The target was a UspA-like universal stress protein from Natrialbaceae, possibly a single domain of it. Its site lay where helices met a β-strand and the adjoining loops.

Target sequence: MSFNTILIGIGPGDRDRMTRLASETIDVAKPTGATIVLLQVFSADEFDDTARKLEFDPSEEDVDADVVARRNMTIHEFIEKFEQAGVDYTIRGEIGKAEEEIVRVAESIDADRVFVGGRNRSPTGKAVFGSVSQAVMLSSPCPVTFVRHELDD

Starting nanobody (VHH): DVQLVESGGGSVQAGGSLRLSCAASGRTLSLITMAWFRQAPGKEREFVVAISLILGTASYADSVKGRFTISVDNAKDTVYLQMNSLKPEDTAVYYCAAGPLYSKYSESYDYWGLGTQVTVSS

Modelled complex:
């Protein structure tokens, strides 16, 4: 089986907690030669806030989710790791519900694997899946790898 | 819709230096990478260097590492390739490439310049 394209799906609110997601995805992409598509899904509010922090007018026609995603500082640590590892990558942005947009983009790019991550522990320490990752696992057009963030409280 | 224009090619003796430039125009906000490839007569086009327009970091082919340096104008629409300690095997047409994909593979780039000749005599 060959891997040509791997999708990493990142939803609103969890970007800083997915530090292992990049390294696990690189471990697959590097030996296979697959291209990593890093997808950021913004809520409408998050898109507006991020665009304004970057000094874009989000109502301008040429400012879309891809432009904002590429300039978003929160992903720079991920792409630094991609570049250091010598893997191919690109960056996509979408506005909408994370689980819906991740599945839709996976279909549109013909992804061979989707990576999602997140905390899988409740405040009481029980293992739970977040609603976004659970929905992606049930609806994805291709295999899904869930990357658990380990807690060091 | 991006246009790339190379300049700075020419002839030099081995051990010499040249500086290439590549100016991008058009829809440059779509770009995340600019790169240089080269093609010697009768050979496949080969990767020389890529620079991230997001981070400003560069990845070099082993054959040029330590001799070539890429840099980006502050406006991020022009890249320069400083080529030092040139060797006869560096003789090639040098092509600027750009795209929304960070890659060392030529087939991953959407936009190409027409190329500039570099000739290194022994």
């Amino acid at each position: 089986m060959s891997f040509n394209t791997i999708l990493i799906g990142i939803g609103p609110g969890d970007r800083d907690r997915m530090t292992r997601l990049a390294s696990e995805t690189i471990d697959v992409a590097k030996p296979t030669g697959a291209t990593i598509v890093l997808l950021q899904v913004f809520s409408a509010d998050e898109f507006d806030d991020t665009a304004r922090k970057l000094e874009f007018d989000p109502s301008e026609e040429d400012v879309d989710a891809d432009v904002v995603a590429r300039r978003n500082m929160t992903i720079h640590e991920f792409i630094e790791k991609f570049e250091q590892a010598g893997v191919d990558y690109t960056i996509r942005g979408e506005i909408g519900k994370a689980e819906e947009e991740i599945v839709r983009v996976a279909e549109s790019i013909d992804a061979d694997r989707v990576f999602v991550g997140g905390r899988n522990r409740s405040p009481t320490g029980k293992a739970v899946f977040g609603s976004v990752s659970q929905a992606v696992m049930l609806s994805s057009p291709c295999p899904v790898t869930f990357v658990r963030h380990e807690l060091d409280d | 819709d991006v246009q790339l224009v190379e300049s700075g090619g020419g002839s030099v003796q081995a051990g010499g230096s040249l500086r290439l430039s590549c100016a991008a125009s058009g829809r440059t906000l779509s770009l995340i990478t600019m790169a240089w490839f080269r093609q010697a007569p009768g050979k496949e086009r080969e990767f020389v260097v890529a620079i991230s327009l997001i981070l400003g970091t560069a990845s070099y082919a082993d054959s040029v590492k330590g001799r070539f340096t890429i840099s980006v104008d502050n406006a991020k629409d022009t890249v320069y390739l400083q080529m030092n300690s040139l060797k006869p095997e560096d003789t090639a047409v040098y092509y600027c490439a750009a795209g929304p994909l960070y890659s060392k593979y030529s087939e991953s780039y959407d936009y190409w310049g027409l190329g500039t000749q570099v000739t290194v005599s022994s």

Both chains were numbered sequentially, not by an antibody convention. Every structure here, and every gain, loss or tie, was computed rather than measured.

At the start, binder Y102 in CDR3 made a backbone-to-backbone hydrogen bond with target Y89 and rested against that residue and E83. Each trial was compared with the baseline, the best design up to that point. Swaps were always in the binder, and the residues they touched were the target's.

Trial 1 was T33->S in CDR1, where the threonine had no lasting target contact. Predicted affinity was lower, and the swap was dropped. The variant could not be placed reliably, so contacts offered no explanation, though the lost methyl group may have supported the loop.

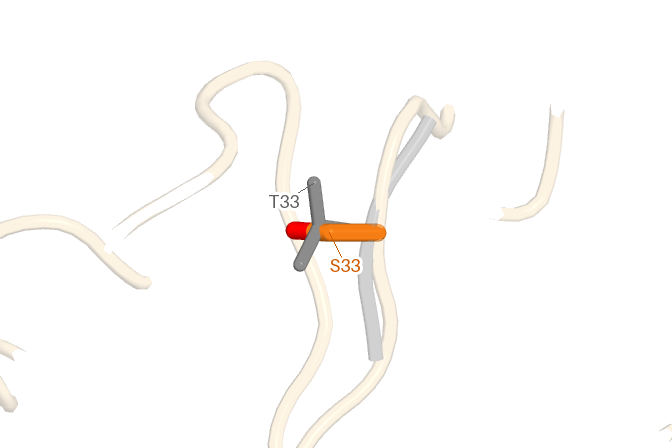
T33->S, with no target residue near enough to draw; close-ups show old side chains in gray, new ones in orange and target residues in blue. In every panel, a dashed line is a polar contact in that particular model; the text follows the consensus of the predictions, so the two can differ.

Trial 2 combined L29->W/S30->Y/I54->W. In CDR1, L29 grazed R70 and R71, and the S30 backbone hydrogen-bonded to R70; in CDR2, I54 lay against H76 and I79. The variant underperformed badly in silico. No dependable binding geometry emerged, perhaps because the added aromatic bulk crowded the helices.

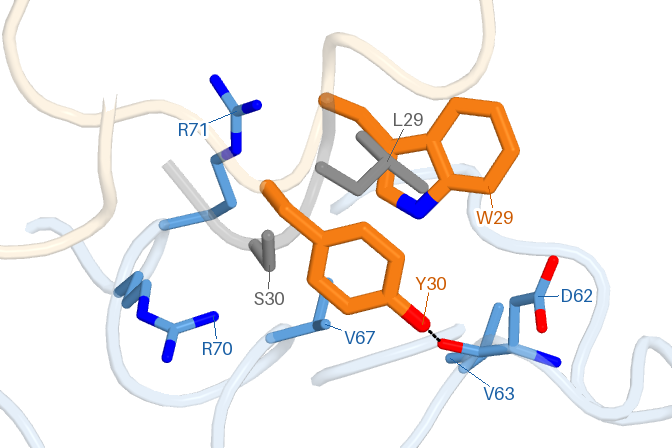
L29->W and S30->Y near target V67, R70 and R71.

Trial 3 made S108->K in CDR3, replacing a serine that only brushed D88. The result was expected to be a stronger binder and became the baseline. K108 formed a salt bridge with D88 and a hydrogen bond to T35, while binder L101 traded packing against Y89 for T35. The long, positive side chain probably reached a carboxylate that serine could hardly engage.

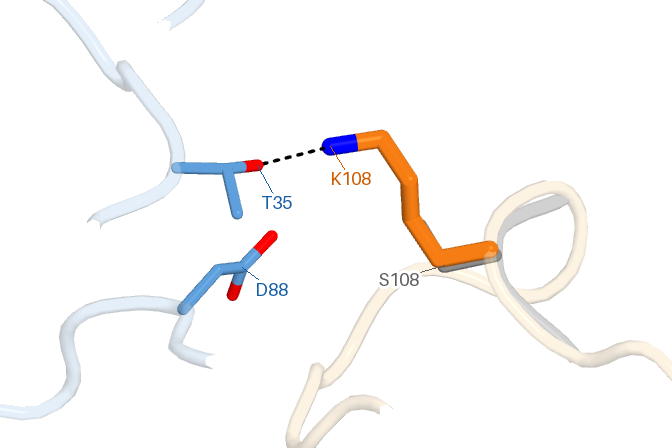
S108->K with target T35 and D88.

Trial 4 was I54->L, at an isoleucine that now rested on R70 and I79. Predicted affinity was about the same, so the baseline stood. Leucine kept only R70; elsewhere, binder L29 gained a backbone hydrogen bond to R71 and binder S103 lost its packing against D88. These small shifts may have cancelled.

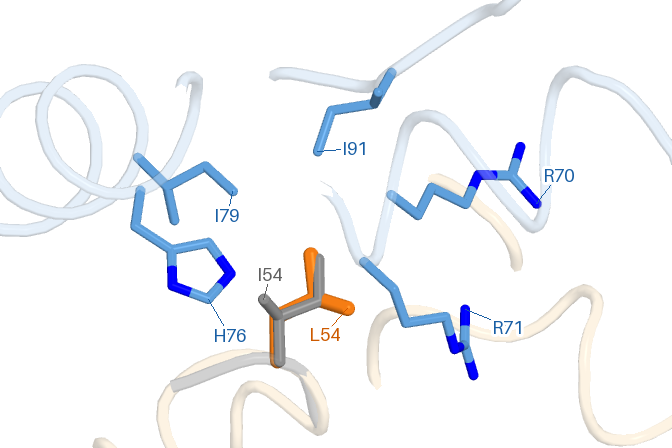
I54->L near target R70, H76 and I79.

Trial 5 grouped I54->L/L55->N/S103->T. I54 touched R70 and I79, its neighbor L55 covered H76, I79 and E80, and S103 in CDR3 hydrogen-bonded to and lay against D88. The variant roughly tied in silico and was not kept. L54 held both contacts, T103 retained the hydrogen bond, and N55 bonded to E83, which possibly offset the packing it gave up.

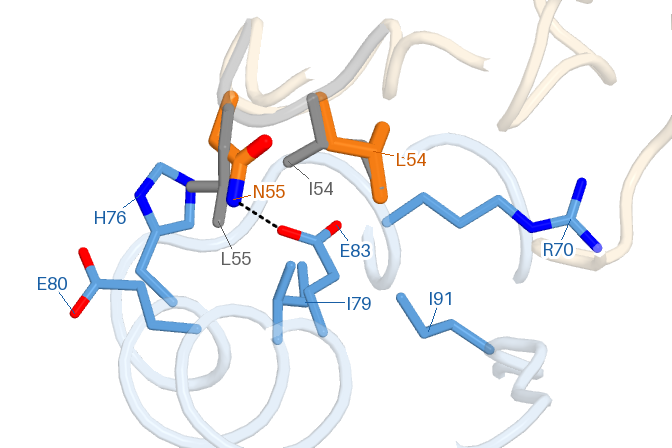
I54->L and L55->N near target R70, I79, E80 and E83.

Trial 6 tested L55->F, at the leucine spanning H76, I79 and E80. This design was expected to be a much weaker binder. F55 kept H76 and I79 but not E80, while binder S52 lost its hydrogen bond to E83 and binder I54 left I79. The rigid ring apparently displaced its CDR2 neighbors.

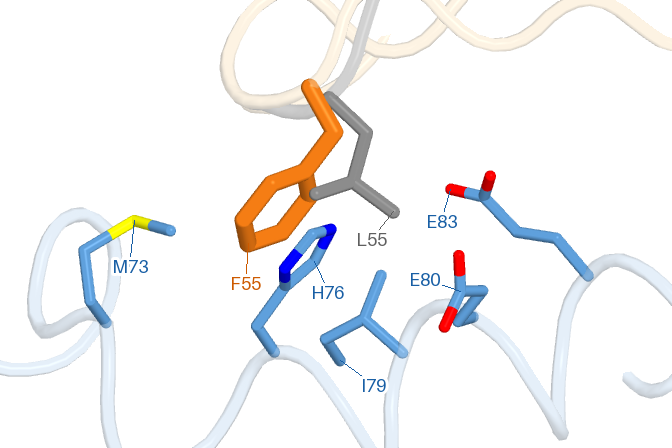
L55->F beside target H76, I79, E80 and E83.

Trial 7 was L31->F in CDR1, where leucine skimmed R70. Predicted affinity hardly moved, and leucine stayed. F31 found no steady partner, suggesting that this position contributed little to the interface.

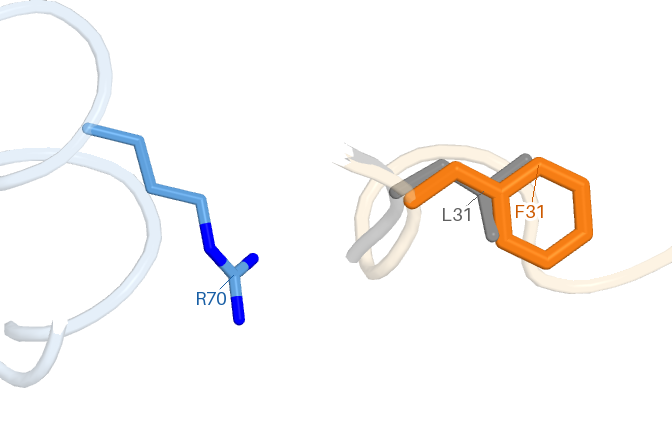
L31->F with target R70.

Trial 8 brought together L29->W/I32->Y/L101->N. L29 lightly touched D62, V67, R70 and R71, I32 in CDR1 sat against R70 and Y89, and L101 in CDR3 against T35 and T90. Predicted affinity was far lower. The complex had no trustworthy arrangement; oversized CDR1 side chains were a plausible cause, but no swap was isolated.

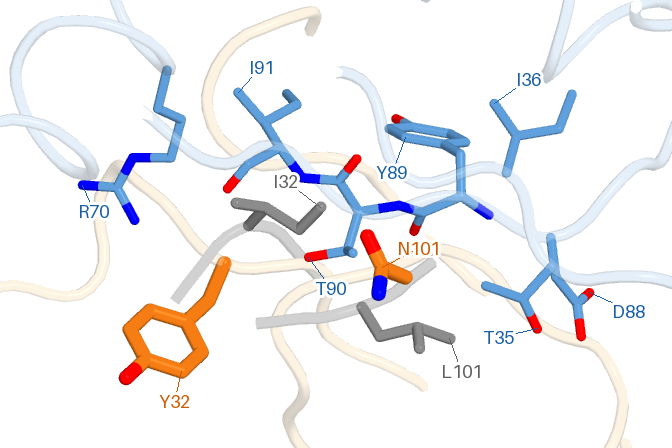
L101->N and I32->Y laid onto the baseline's pose, near target T35, R70, Y89 and T90.

Trial 9 made S52->F in CDR2, at the serine hydrogen-bonded to E83. In silico it underperformed by a wide margin. The nanobody's placement became uncertain, probably because a phenyl ring could not fit where the small hydroxyl had approached the glutamate.

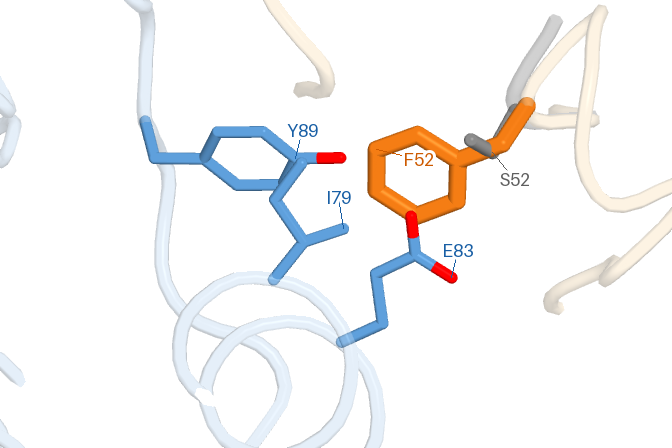
S52->F laid onto the baseline's pose, near target I79, E83 and Y89.

Trial 10 was L101->T, replacing the leucine that leaned on T35 and T90. It outperformed the baseline in silico and was carried forward with K108. T101 made only glancing contact with T35, Y89 and T90, so the contacts did not explain the gain. A β-branched residue may have favored the extended backbone that paired with the target's strand.

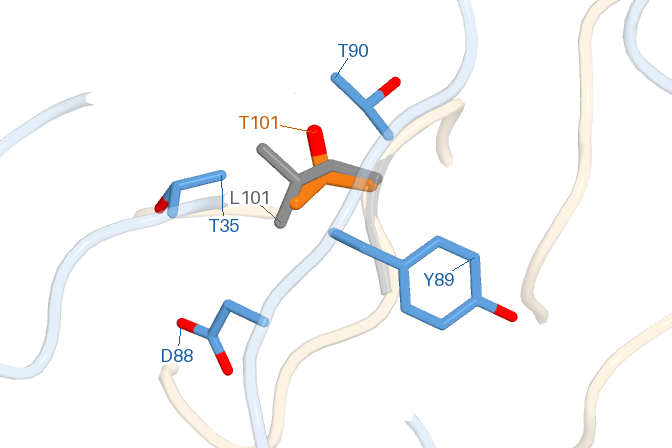
L101->T with target T35, D88, Y89 and T90.

Trial 11 tested S103->E, at the serine that nestled against D88 and hydrogen-bonded to it. Predicted affinity fell steeply. No reliable pose was found, and the likely problem was a longer, negative side chain placed beside the negative D88.

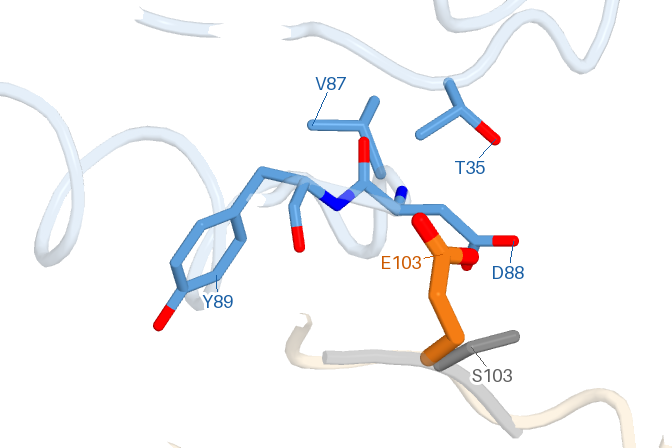
S103->E laid onto the baseline's pose, near target T35, V87, D88 and Y89.

Trial 12 combined S30->E/I32->T/S103->N. The S30 backbone bonded to R70, I32 contacted R70, Y89 and T90, and S103 bonded to D88. The combination was expected to be a far weaker binder. Its contacts could not be assigned with confidence. Less hydrophobic surface at position 32 or a poorer fit at 103 could have contributed.

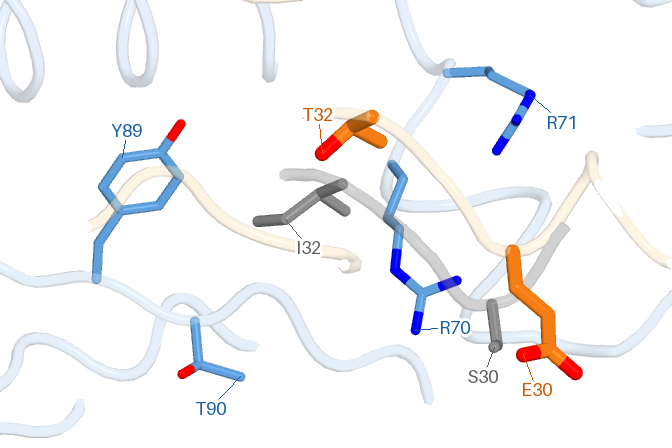
I32->T and S30->E near target R70, R71, Y89 and T90.

Trial 13 was K104->M in CDR3, where lysine just reached D88. The two designs performed alike in silico, and the baseline was retained. Methionine touched D88 just as faintly, and binder Y105 stopped packing there, suggesting that neither this charge nor that packing mattered much.

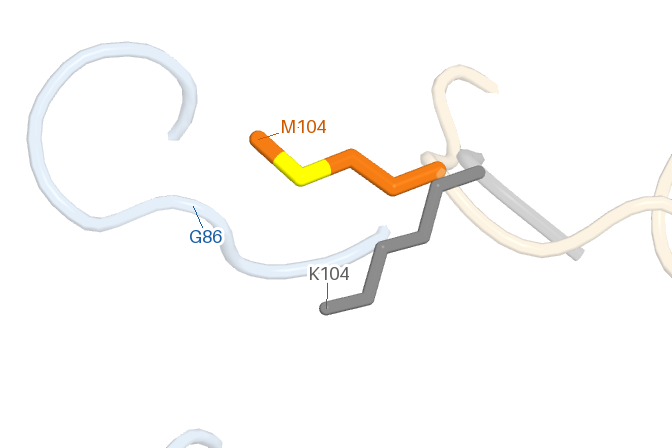
K104->M with target G86.

Trial 14 made S52->G/K104->L/Y105->G. S52 hydrogen-bonded to E83, K104 grazed D88, and Y105 in CDR3 lay against D88. Predicted affinity was higher, and all three swaps entered the baseline. G52 only brushed E83, L104 skimmed G86 and D88, and G105 had no stable contact. Binder S30 also lost its bond to R70, and binder I54 its packing against I79. These losses did not account for the gain; the glycines may have let the loops settle, but no single swap could be credited.

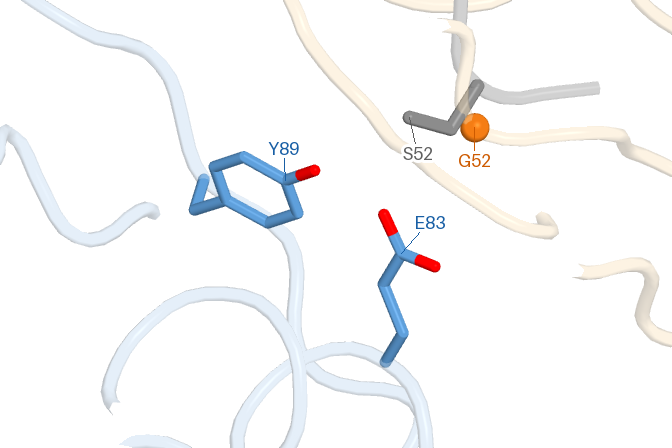
S52->G with target E83 and Y89.

Trial 15 grouped I32->L/L55->V/T101->S. I32 rested on R70 and Y89, L55 on H76, I79 and E80, and T101 lightly met T35, Y89 and T90. The variant underperformed in silico. L32 lost R70, V55 lost H76 and S101 lost T35. Binder L29 gained a backbone bond to R71 and binder I54 gained packing against R70 and I79, apparently too little to compensate.

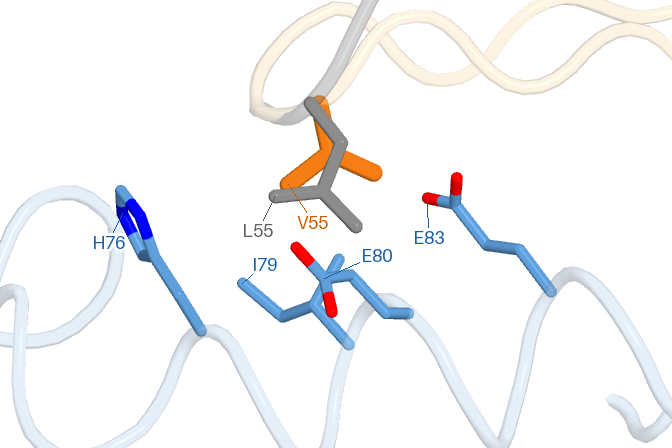
L55->V near target H76, I79, E80 and E83.

Trial 16 was L55->H, with leucine still covering H76, I79 and E80. The design was expected to be a weaker binder, and the baseline stayed. H55 kept only E80, although binder I54 and T57 picked up packing against I79 and E83, respectively. A flat, polar ring probably matched this helical surface less well than leucine.

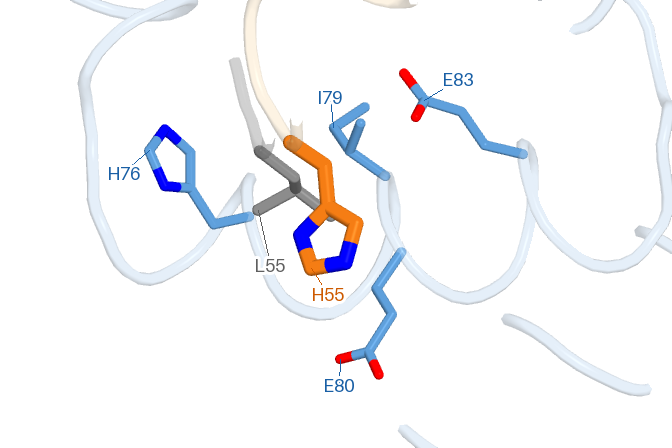
L55->H near target H76, I79, E80 and E83.

The best design overall came from trial 14 and carried S52->G/L101->T/K104->L/Y105->G/S108->K. Its predicted affinity was far higher than that of the starting nanobody, and its interface was modelled with confidence.

Final sequence: DVQLVESGGGSVQAGGSLRLSCAASGRTLSLITMAWFRQAPGKEREFVVAIGLILGTASYADSVKGRFTISVDNAKDTVYLQMNSLKPEDTAVYYCAAGPTYSLGSEKYDYWGLGTQVTVSS

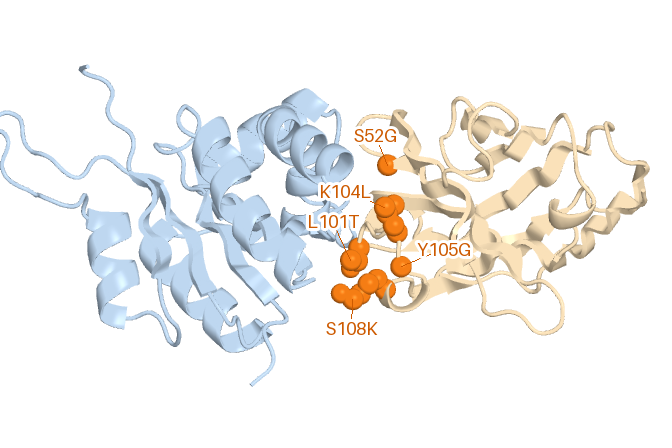
The final complex, with the target in pale blue, the binder in pale orange and side chains that differ from the start as orange spheres.

Taken together, the predictions favored a CDR3 laid along the target's strand, with binder P100 and Y102 making backbone hydrogen bonds to T90 and Y89, and Y102 packed against E83 and Y89. Target D88 was best met by a small hydroxyl side chain at binder position 103 and a lysine at 108. Over the helices, the favored binder residues were aliphatic: L29 on V67, I32 on R70 and the adjacent Y89, I54 on H76, and L55 across H76, I79 and E80. Binder T57 supplied a hydrogen bond to E83, though it, P100 and Y102 were never varied. Threonine was preferred to leucine at 101, and glycines at 52 and 105 were favored as a set with L104.

The predictions argued against rings at binder positions 52 and 55 and an acid at 103. Aromatic bulk at 29, 30 or 54 and replacements of I32 also looked risky, although these were tried only in combination.